# Shaping a nanobody against an insect single-stranded DNA-binding protein

The target is a single-stranded DNA-binding protein from the winged insects (Pterygota), a type of protein that coats and protects unpaired DNA. The site of interest lies mostly on its beta strands, with a few loop residues alongside.

Target sequence: MFSSVAKTLLRNGTYRSYCTDPSRIEKTVNSVTLLGRVGADPQRRGNEDHPVVMFSVATHSNYKYESGDWMQKTDWHRVVVFKPGLRDAVMSYLKKGQRTMITGKITYGEITDQEGKQRGTCSIIADDVIFLQS

The binder is a nanobody of 122 residues, with three variable loops called CDR1, CDR2 and CDR3.

Starting sequence: ELQLVESGGGLVQAGGSLTVSCAASGFTISDDAMGWSRQAPGKERELVAGIYFGGYTDYADTVKGRFTISRDNAKNTLYLQMNSLKPEDTAMYYCARLEPDLEIMRPTPDYWGQGTQVTVSG

Folding the sequences together gives this model.
């Protein structure tokens, strides 16, 4: 694939910063990849001016107790989709229980519950959603 | 109509074992996340075991290593095998269908059975 070769050549390029300003903002990366199963059918949220599609992805891990026994743990991740074409694809093709791979970035927020208490939230803003065979 | 019917509860001696079961009708349990919750007198209901898509499981810390959740898809039945029972395990045990809550991002029961009583003496 020609684009794959071009990508490789661009990666071999060398970049050096010639400005050493202590106040310059450091480069950062925010990149998340999840592979898991969809928890419930995706939902449209927001409004006509700010449409969004949301769903959950479950991932599983094993961890070892100090006793040597192995246990499983399941974590649920909120995935938020803003990209118009991707929103439509997710609503059309992604279903509860289906395997999917999400690439995107993590964000944090807060919600206030009915009692006025602040609760932290965590969301994955999807760059891509890959539909996998079940 | 959806139904979850628990059975198999009873009185058991501390250190003993018991299996409770839950017959589901109106939906296919293999297509959903399922779990067992319990409520002891004067305490809040707590989820003690969950089974998810792909057969993955998890457990509350208080029961890890002692309880095993499973399901028989042909019988549409959920099970909880409880070993090394303690008096603290005395509770009404409820079968539940679980749905992820997009606000708090944890499995939340959206349907419950009537429960089966487990009493551990000693």
């Amino acid at each position: 694939m020609f684009s794959s070769v071009a990508k490789t050549l661009l990666r071999n390029g060398t970049y050096r910063s010639y400005c050493t300003d202590p106040s310059r903002i450091e480069k950062t990366v925010n990149s998340v990849t999840l592979l898991g199963r969809v928890g419930a059918d995706p939902q449209r949220r927001g409004n006509e001016d700010h449409p969004v599609v949301m769903f959950s992805v479950a991932t599983h891990s094993n961890y070892k107790y100090e006793s040597g026994d192995w246990m499983q743990k399941t974590d649920w991740h909120r995935v938020v989709v803003f990209k118009p074409g991707l929103r439509d694809a997710v609503m059309s093709y992604l279903k509860k229980g289906q395997r999917t791979m999400i690439t995107g970035k993590i964000t944090y927020g807060e919600i206030t519950d009915q009692e006025g208490k602040q609760r932290g939230t965590c969301s994955i803003i999807a760059d891509d959603v890959i539909f996998l065979q079940s | 109509e959806l139904q979850l019917v628990e059975s198999g509860g009873g009185l058991v001696q501390a250190g003993g074992s018991l299996t409770v079961s839950c017959a589901a009708s109106g939906f296919t349990i293999s297509d959903d996340a399922m779990g067992w919750s319990r409520q002891a007198p004067g305490k809040e209901r707590e989820l003690v075991a969950g089974i998810y898509f792909g057969g993955y499981t998890d457990y509350a810390d208080t029961v890890k290593g002692r309880f095993t959740i499973s399901r028989d898809n042909a019988k549409n039945t959920l099970y909880l095998q409880m070993n090394s029972l303690k008096p603290e395990d005395t509770a009404m045990y409820y079968c539940a269908r679980l749905e992820p809550d997009l606000e708090i991002m944890r499995p939340t029961p959206d349907y419950w059975g009537q429960g089966t009583q487990v009493t551990v003496s000693g």

All structures and effects described here are computed by a structural model, so they are plausible but untested by experiment. Each design is made from the current lead, the best sequence so far, and compared with it. Residues are numbered sequentially along each chain, not by an antibody scheme.

## The CDR2 tyrosines

The first design makes the substitution Y56->R in the binder's CDR2. The starting nanobody has no reliable placement on the target, so the tyrosine has no known partners. Predicted binding is weaker. The placement stays uncertain, leaving no contacts to explain why.

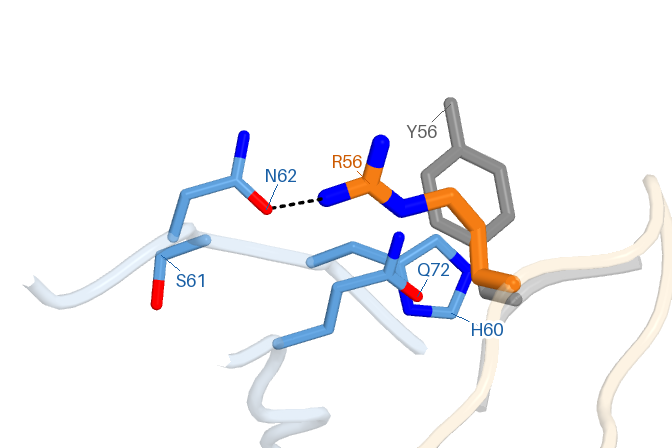
Y56->R, with the old side chain in gray, the new one in orange, and target H60, S61, N62 and Q72 in blue. In every panel, a dashed line is a polar contact in that particular model; a bond that most other predictions lack is treated as absent in the text.

Y52->R replaces another CDR2 tyrosine whose partners are unknown. This also weakens predicted binding. The nanobody still finds no definite position, and the starting sequence remains the current lead.

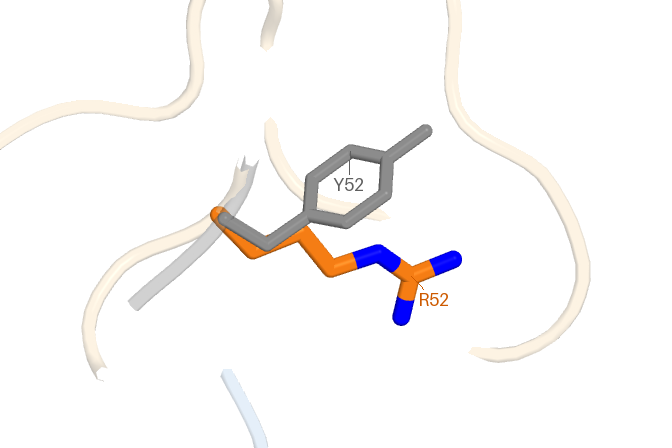
Y52->R, with the old binder laid onto the new pose and no target residue close enough to draw.

## Position 100 in CDR3

P100->F swaps a proline, again without assignable contacts, for phenylalanine. Predicted binding is stronger, and this design becomes the current lead. The nanobody now has a defined pose, with F100 resting against target G39, S56 and W76. Small residues beside a tryptophan probably offer both room and a flat, nonpolar partner for the ring.

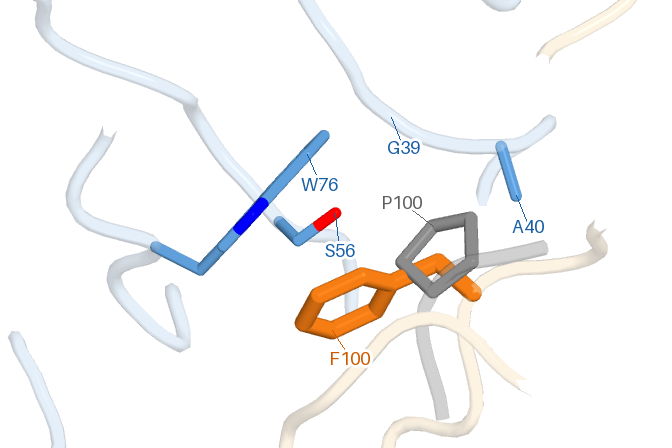
P100->F beside target G39, A40, S56 and W76.

## Along CDR2 and CDR3

In CDR2, D58->N removes the charge from an aspartate that grazes target K73 and T74. Predicted binding is about the same, so D58 stays. The asparagine brushes only T74, which suggests that the charge matters little in this design.

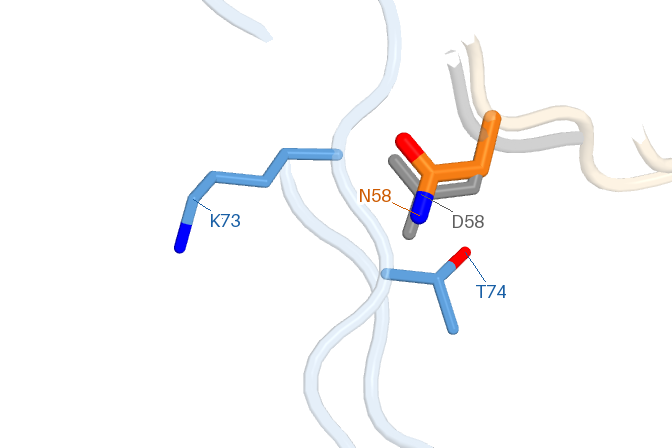
D58->N near target K73 and T74.

Y56->T shrinks the binder tyrosine that lies against target H60. The result is essentially unchanged predicted binding, and the substitution is not kept. Threonine touches target H60 and Q72, while binder L102 picks up target Q43. The large ring appears to be dispensable.

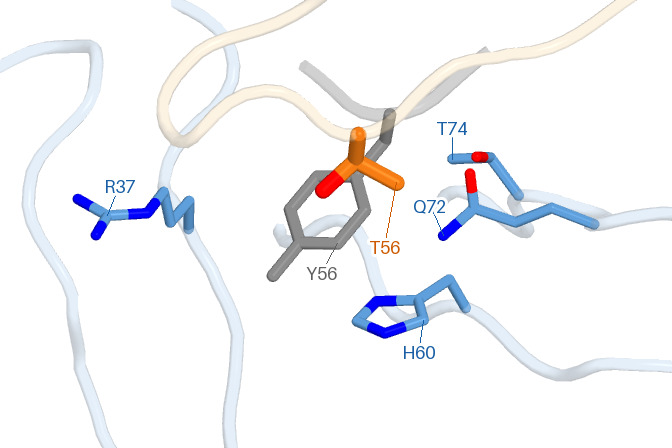
Y56->T among target R37, H60, Q72 and T74.

L102->T alters a CDR3 leucine that nestles against target M54, F55 and S56 and makes a backbone hydrogen bond to target R78. Predicted binding weakens, and the pose becomes uncertain. Threonine is probably too short and polar to replace the leucine's packing.

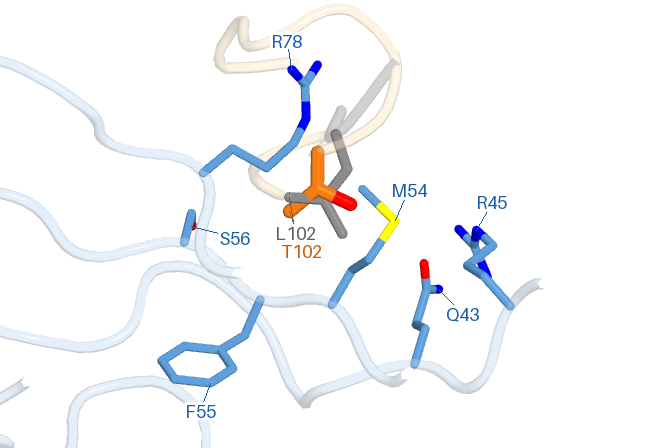
L102->T with target Q43, R45, M54, F55, S56 and R78.

Y52->K changes a CDR2 tyrosine that now sits against target T74 and W76. Predicted binding is far weaker, and the nanobody can no longer be placed reliably. Since arginine also fared poorly here, a flexible, positively charged chain seems a poor substitute for the ring.

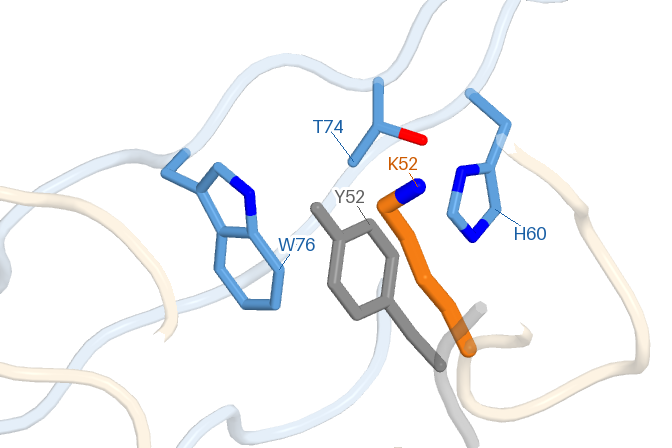
Y52->K near target H60, T74 and W76.

T57->Q lengthens a binder residue that hydrogen-bonds to target Q72 through both backbone and side chain. Predicted binding holds level, and the current lead keeps T57. Glutamine retains only the backbone bond, so the side-chain bond probably adds little.

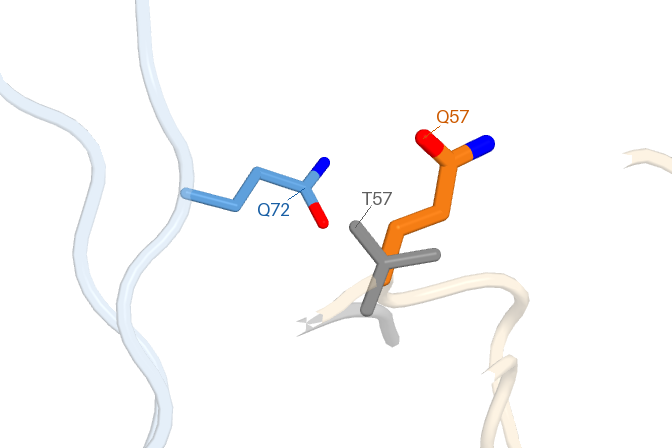
T57->Q next to target Q72.

F100->L puts leucine in place of the CDR3 ring that covers target G39, S56 and W76. The design has weaker predicted binding. Leucine reaches the same residues, while binder L102 gains target Q43 and binder E103 gains a backbone hydrogen bond to target R78. Those contacts alone do not explain the drop, but a flat ring may fit this surface more closely than a branched chain.

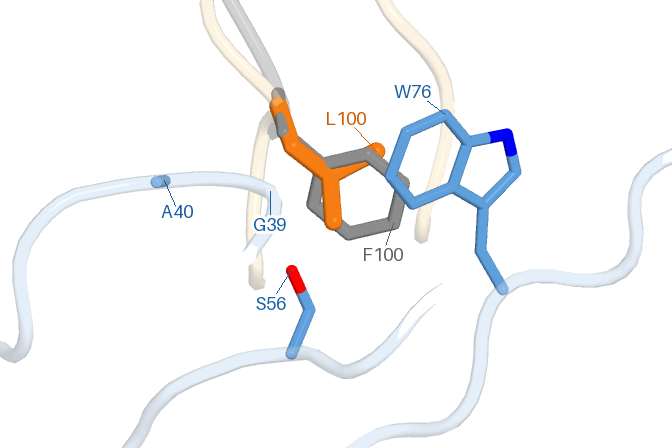
F100->L beside target G39, A40, S56 and W76.

## Position 31 in CDR1 and position 100 in CDR3

D31->S changes a CDR1 aspartate that has no lasting contact with the target. There is no real shift in predicted binding, and D31 stays. Serine finds no partner either, which fits a position outside the main interface, although binder L102 again reaches target Q43.

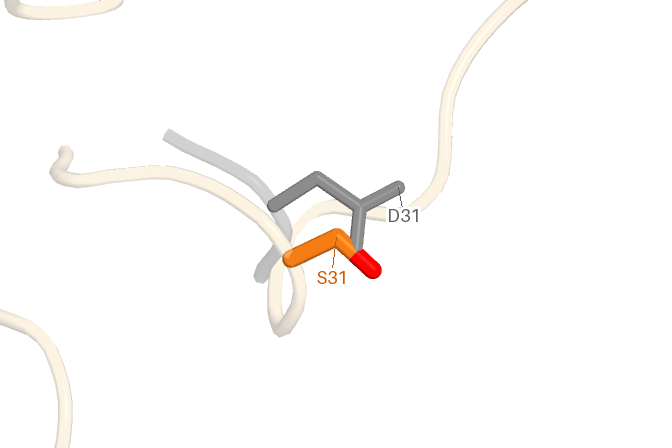
D31->S, with no target residue near enough to show.

D31->W gives the same unengaged position a large aromatic side chain. Predicted binding comes out weaker. Tryptophan makes no consistent contact, and binder L98 gains a backbone hydrogen bond to target K96. Neither observation accounts for the loss.

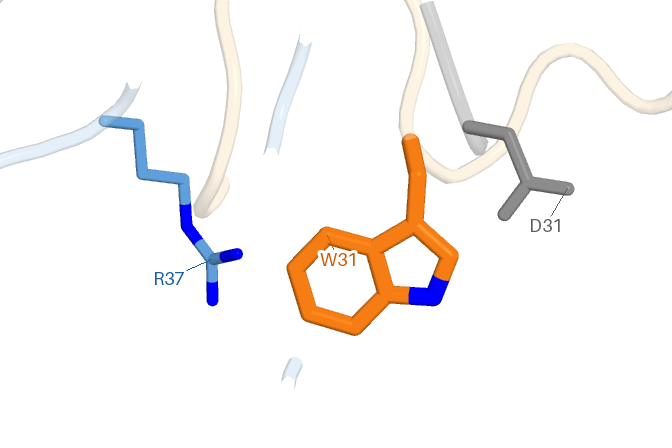
D31->W near target R37, with the old binder laid onto the new pose.

F100->N exchanges the ring on target G39, S56 and W76 for a small amide. Weaker predicted binding follows. Asparagine touches G39 and W76 and hydrogen-bonds to S56, while binder L102 and E103 gain the same contacts as with F100->L. The new hydrogen bonds apparently cannot make up for the lost aromatic surface.

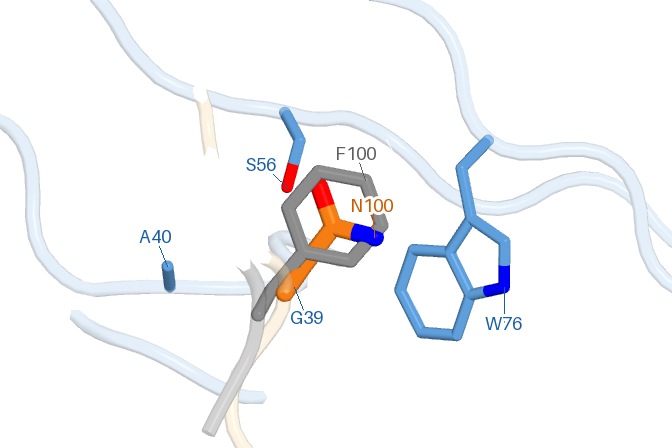
F100->N beside target G39, A40, S56 and W76.

## CDR2 and the neighboring CDR1

Y56->G removes the binder side chain that leans on target H60. Predicted binding is far stronger, and this design, carrying F100 and G56, becomes the current lead. Glycine only skims target H60, Q72 and T74. Binder Y59 takes over from binder K64 against target M71, and binder L102 gains target Q43.

That Q43 contact also appears in unchanged and weaker designs, so it is unlikely to be the cause. Threonine at binder position 56 brought no gain and arginine did harm, which suggests that CDR2 benefits from the clearance or backbone freedom that glycine provides.

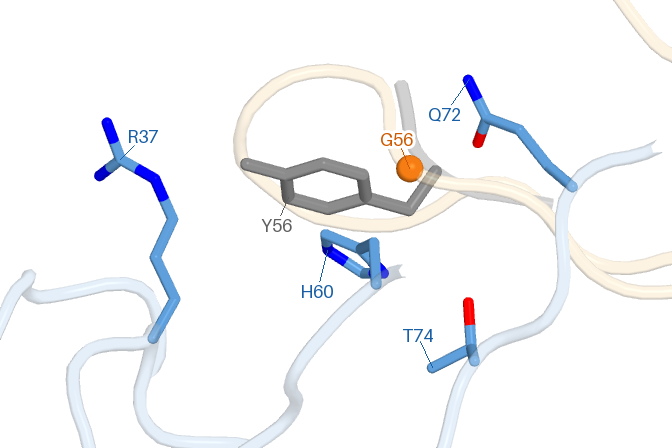
Y56->G among target R37, H60, Q72 and T74.

D31->Y replaces the CDR1 aspartate, which in the current lead just reaches target K96. This makes predicted binding weaker. Tyrosine holds no stable contact. Together with the tryptophan and serine results, this hints that bulk is unwelcome here, though the contacts do not show why.

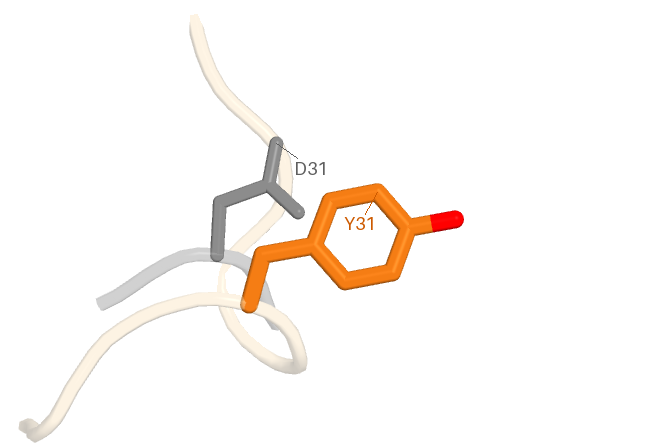
D31->Y, with no target residue close enough to draw.

D58->H substitutes the CDR2 aspartate that now sits against target T74. Predicted binding becomes much weaker. Histidine makes only glancing contact with T74. Asparagine was tolerated in an earlier lead, so the ring's size or shape is a likelier problem than the lost charge.

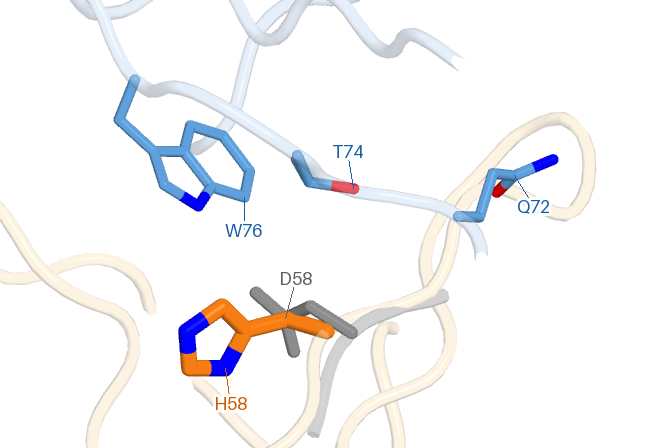
D58->H near target Q72, T74 and W76.

## CDR3 around target W76

M105->F changes a CDR3 methionine lying along target W76, H77 and R78. Predicted binding is stronger, and F105 joins G56 and F100 in the current lead. The ring keeps those partners and adds target S56. Meanwhile, binder L102 loses target M54 and S56, as well as its backbone bond to R78. A broad, rigid ring may fill this patch well enough to outweigh those losses.

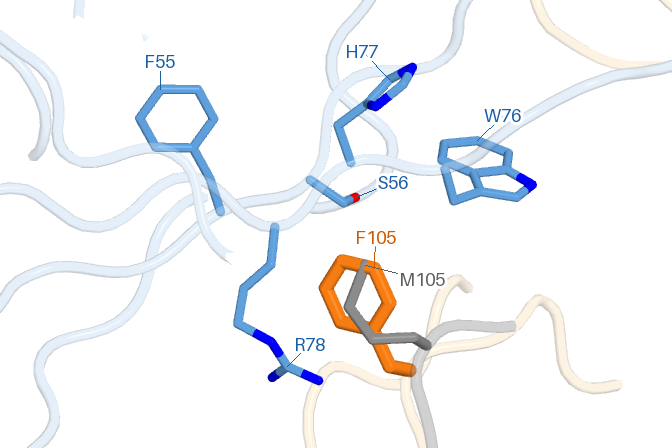
M105->F with target F55, S56, W76, H77 and R78.

F100->V puts a short, branched side chain where the ring meets target G39, S56 and W76. The outcome is far weaker predicted binding. Valine keeps G39 and W76 but misses S56, and binder F105 trades target W76 for M54. F100 may therefore help to position F105 as well as making contacts of its own.

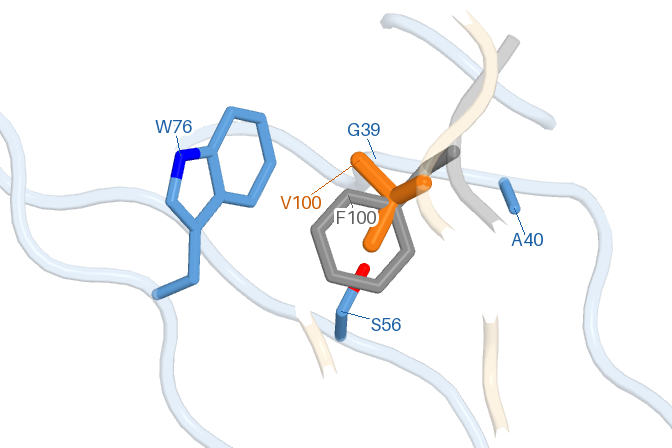
F100->V beside target G39, A40, S56 and W76.

F100->L, now alongside G56 and F105, again replaces the ring on target G39, S56 and W76. This time predicted binding is far weaker, and no dependable pose remains. With no contacts to inspect, the likeliest reading is that nonpolar character alone is not enough here.

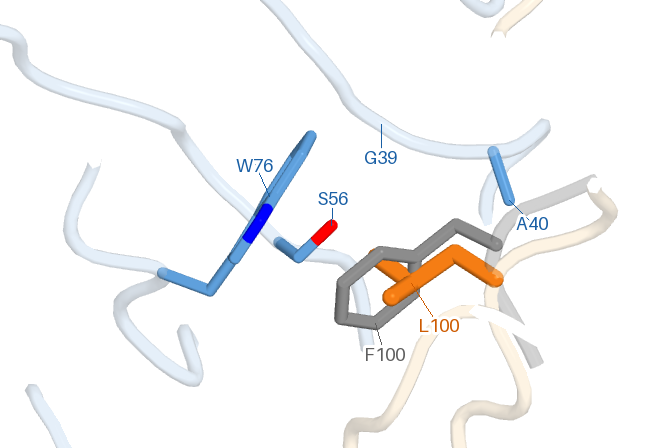
F100->L in the later lead, with target G39, A40, S56 and W76.

## What this target wants from a binder

The best design overall combines P100->F, Y56->G and M105->F. Its predicted binding is far stronger than that of the starting nanobody, and its interface is modelled with confidence.

Final sequence: ELQLVESGGGLVQAGGSLTVSCAASGFTISDDAMGWSRQAPGKERELVAGIYFGGGTDYADTVKGRFTISRDNAKNTLYLQMNSLKPEDTAMYYCARLEFDLEIFRPTPDYWGQGTQVTVSG

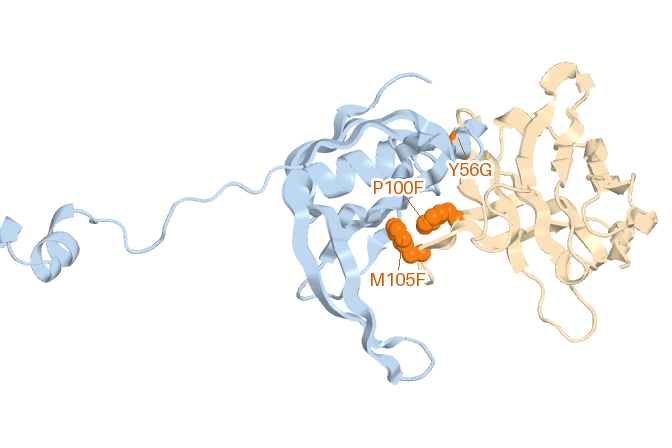
The whole final complex, with the target in pale blue, the binder in pale orange, and side chains that differ from the start as orange spheres.

The predictions favor aromatic rings gathered around target W76. Phenylalanine at binder position 100 outperforms proline, leucine, asparagine and valine, and at 105 it outperforms methionine. Binder Y52 and P107 also touch that tryptophan. Nearby, binder position 102 does better with leucine, which ends up against target Q43 and F55, than with threonine.

Along target residues 71 to 74, the predictions favor a compact CDR2. That means glycine at binder position 56 and a small side chain such as aspartate at 58. Binder T57 makes backbone hydrogen bonds to target Q72 and T74, and binder Y59 rests on target M71.

Modelled salt bridges link binder D32 and E99 to target K96, and binder E103 to target R45. Binder F53 lies against target R37, K96 and G97. These positions were never varied, so their individual importance is unknown.

The predictions disfavor positive charge in place of the binder tyrosines at 52 and 56, large aromatics at 31, histidine at 58 and loss of the ring at 100. Extra contacts do not reliably mean stronger predicted binding: on this surface, the shape of a side chain seems to matter more than how many neighbors it touches.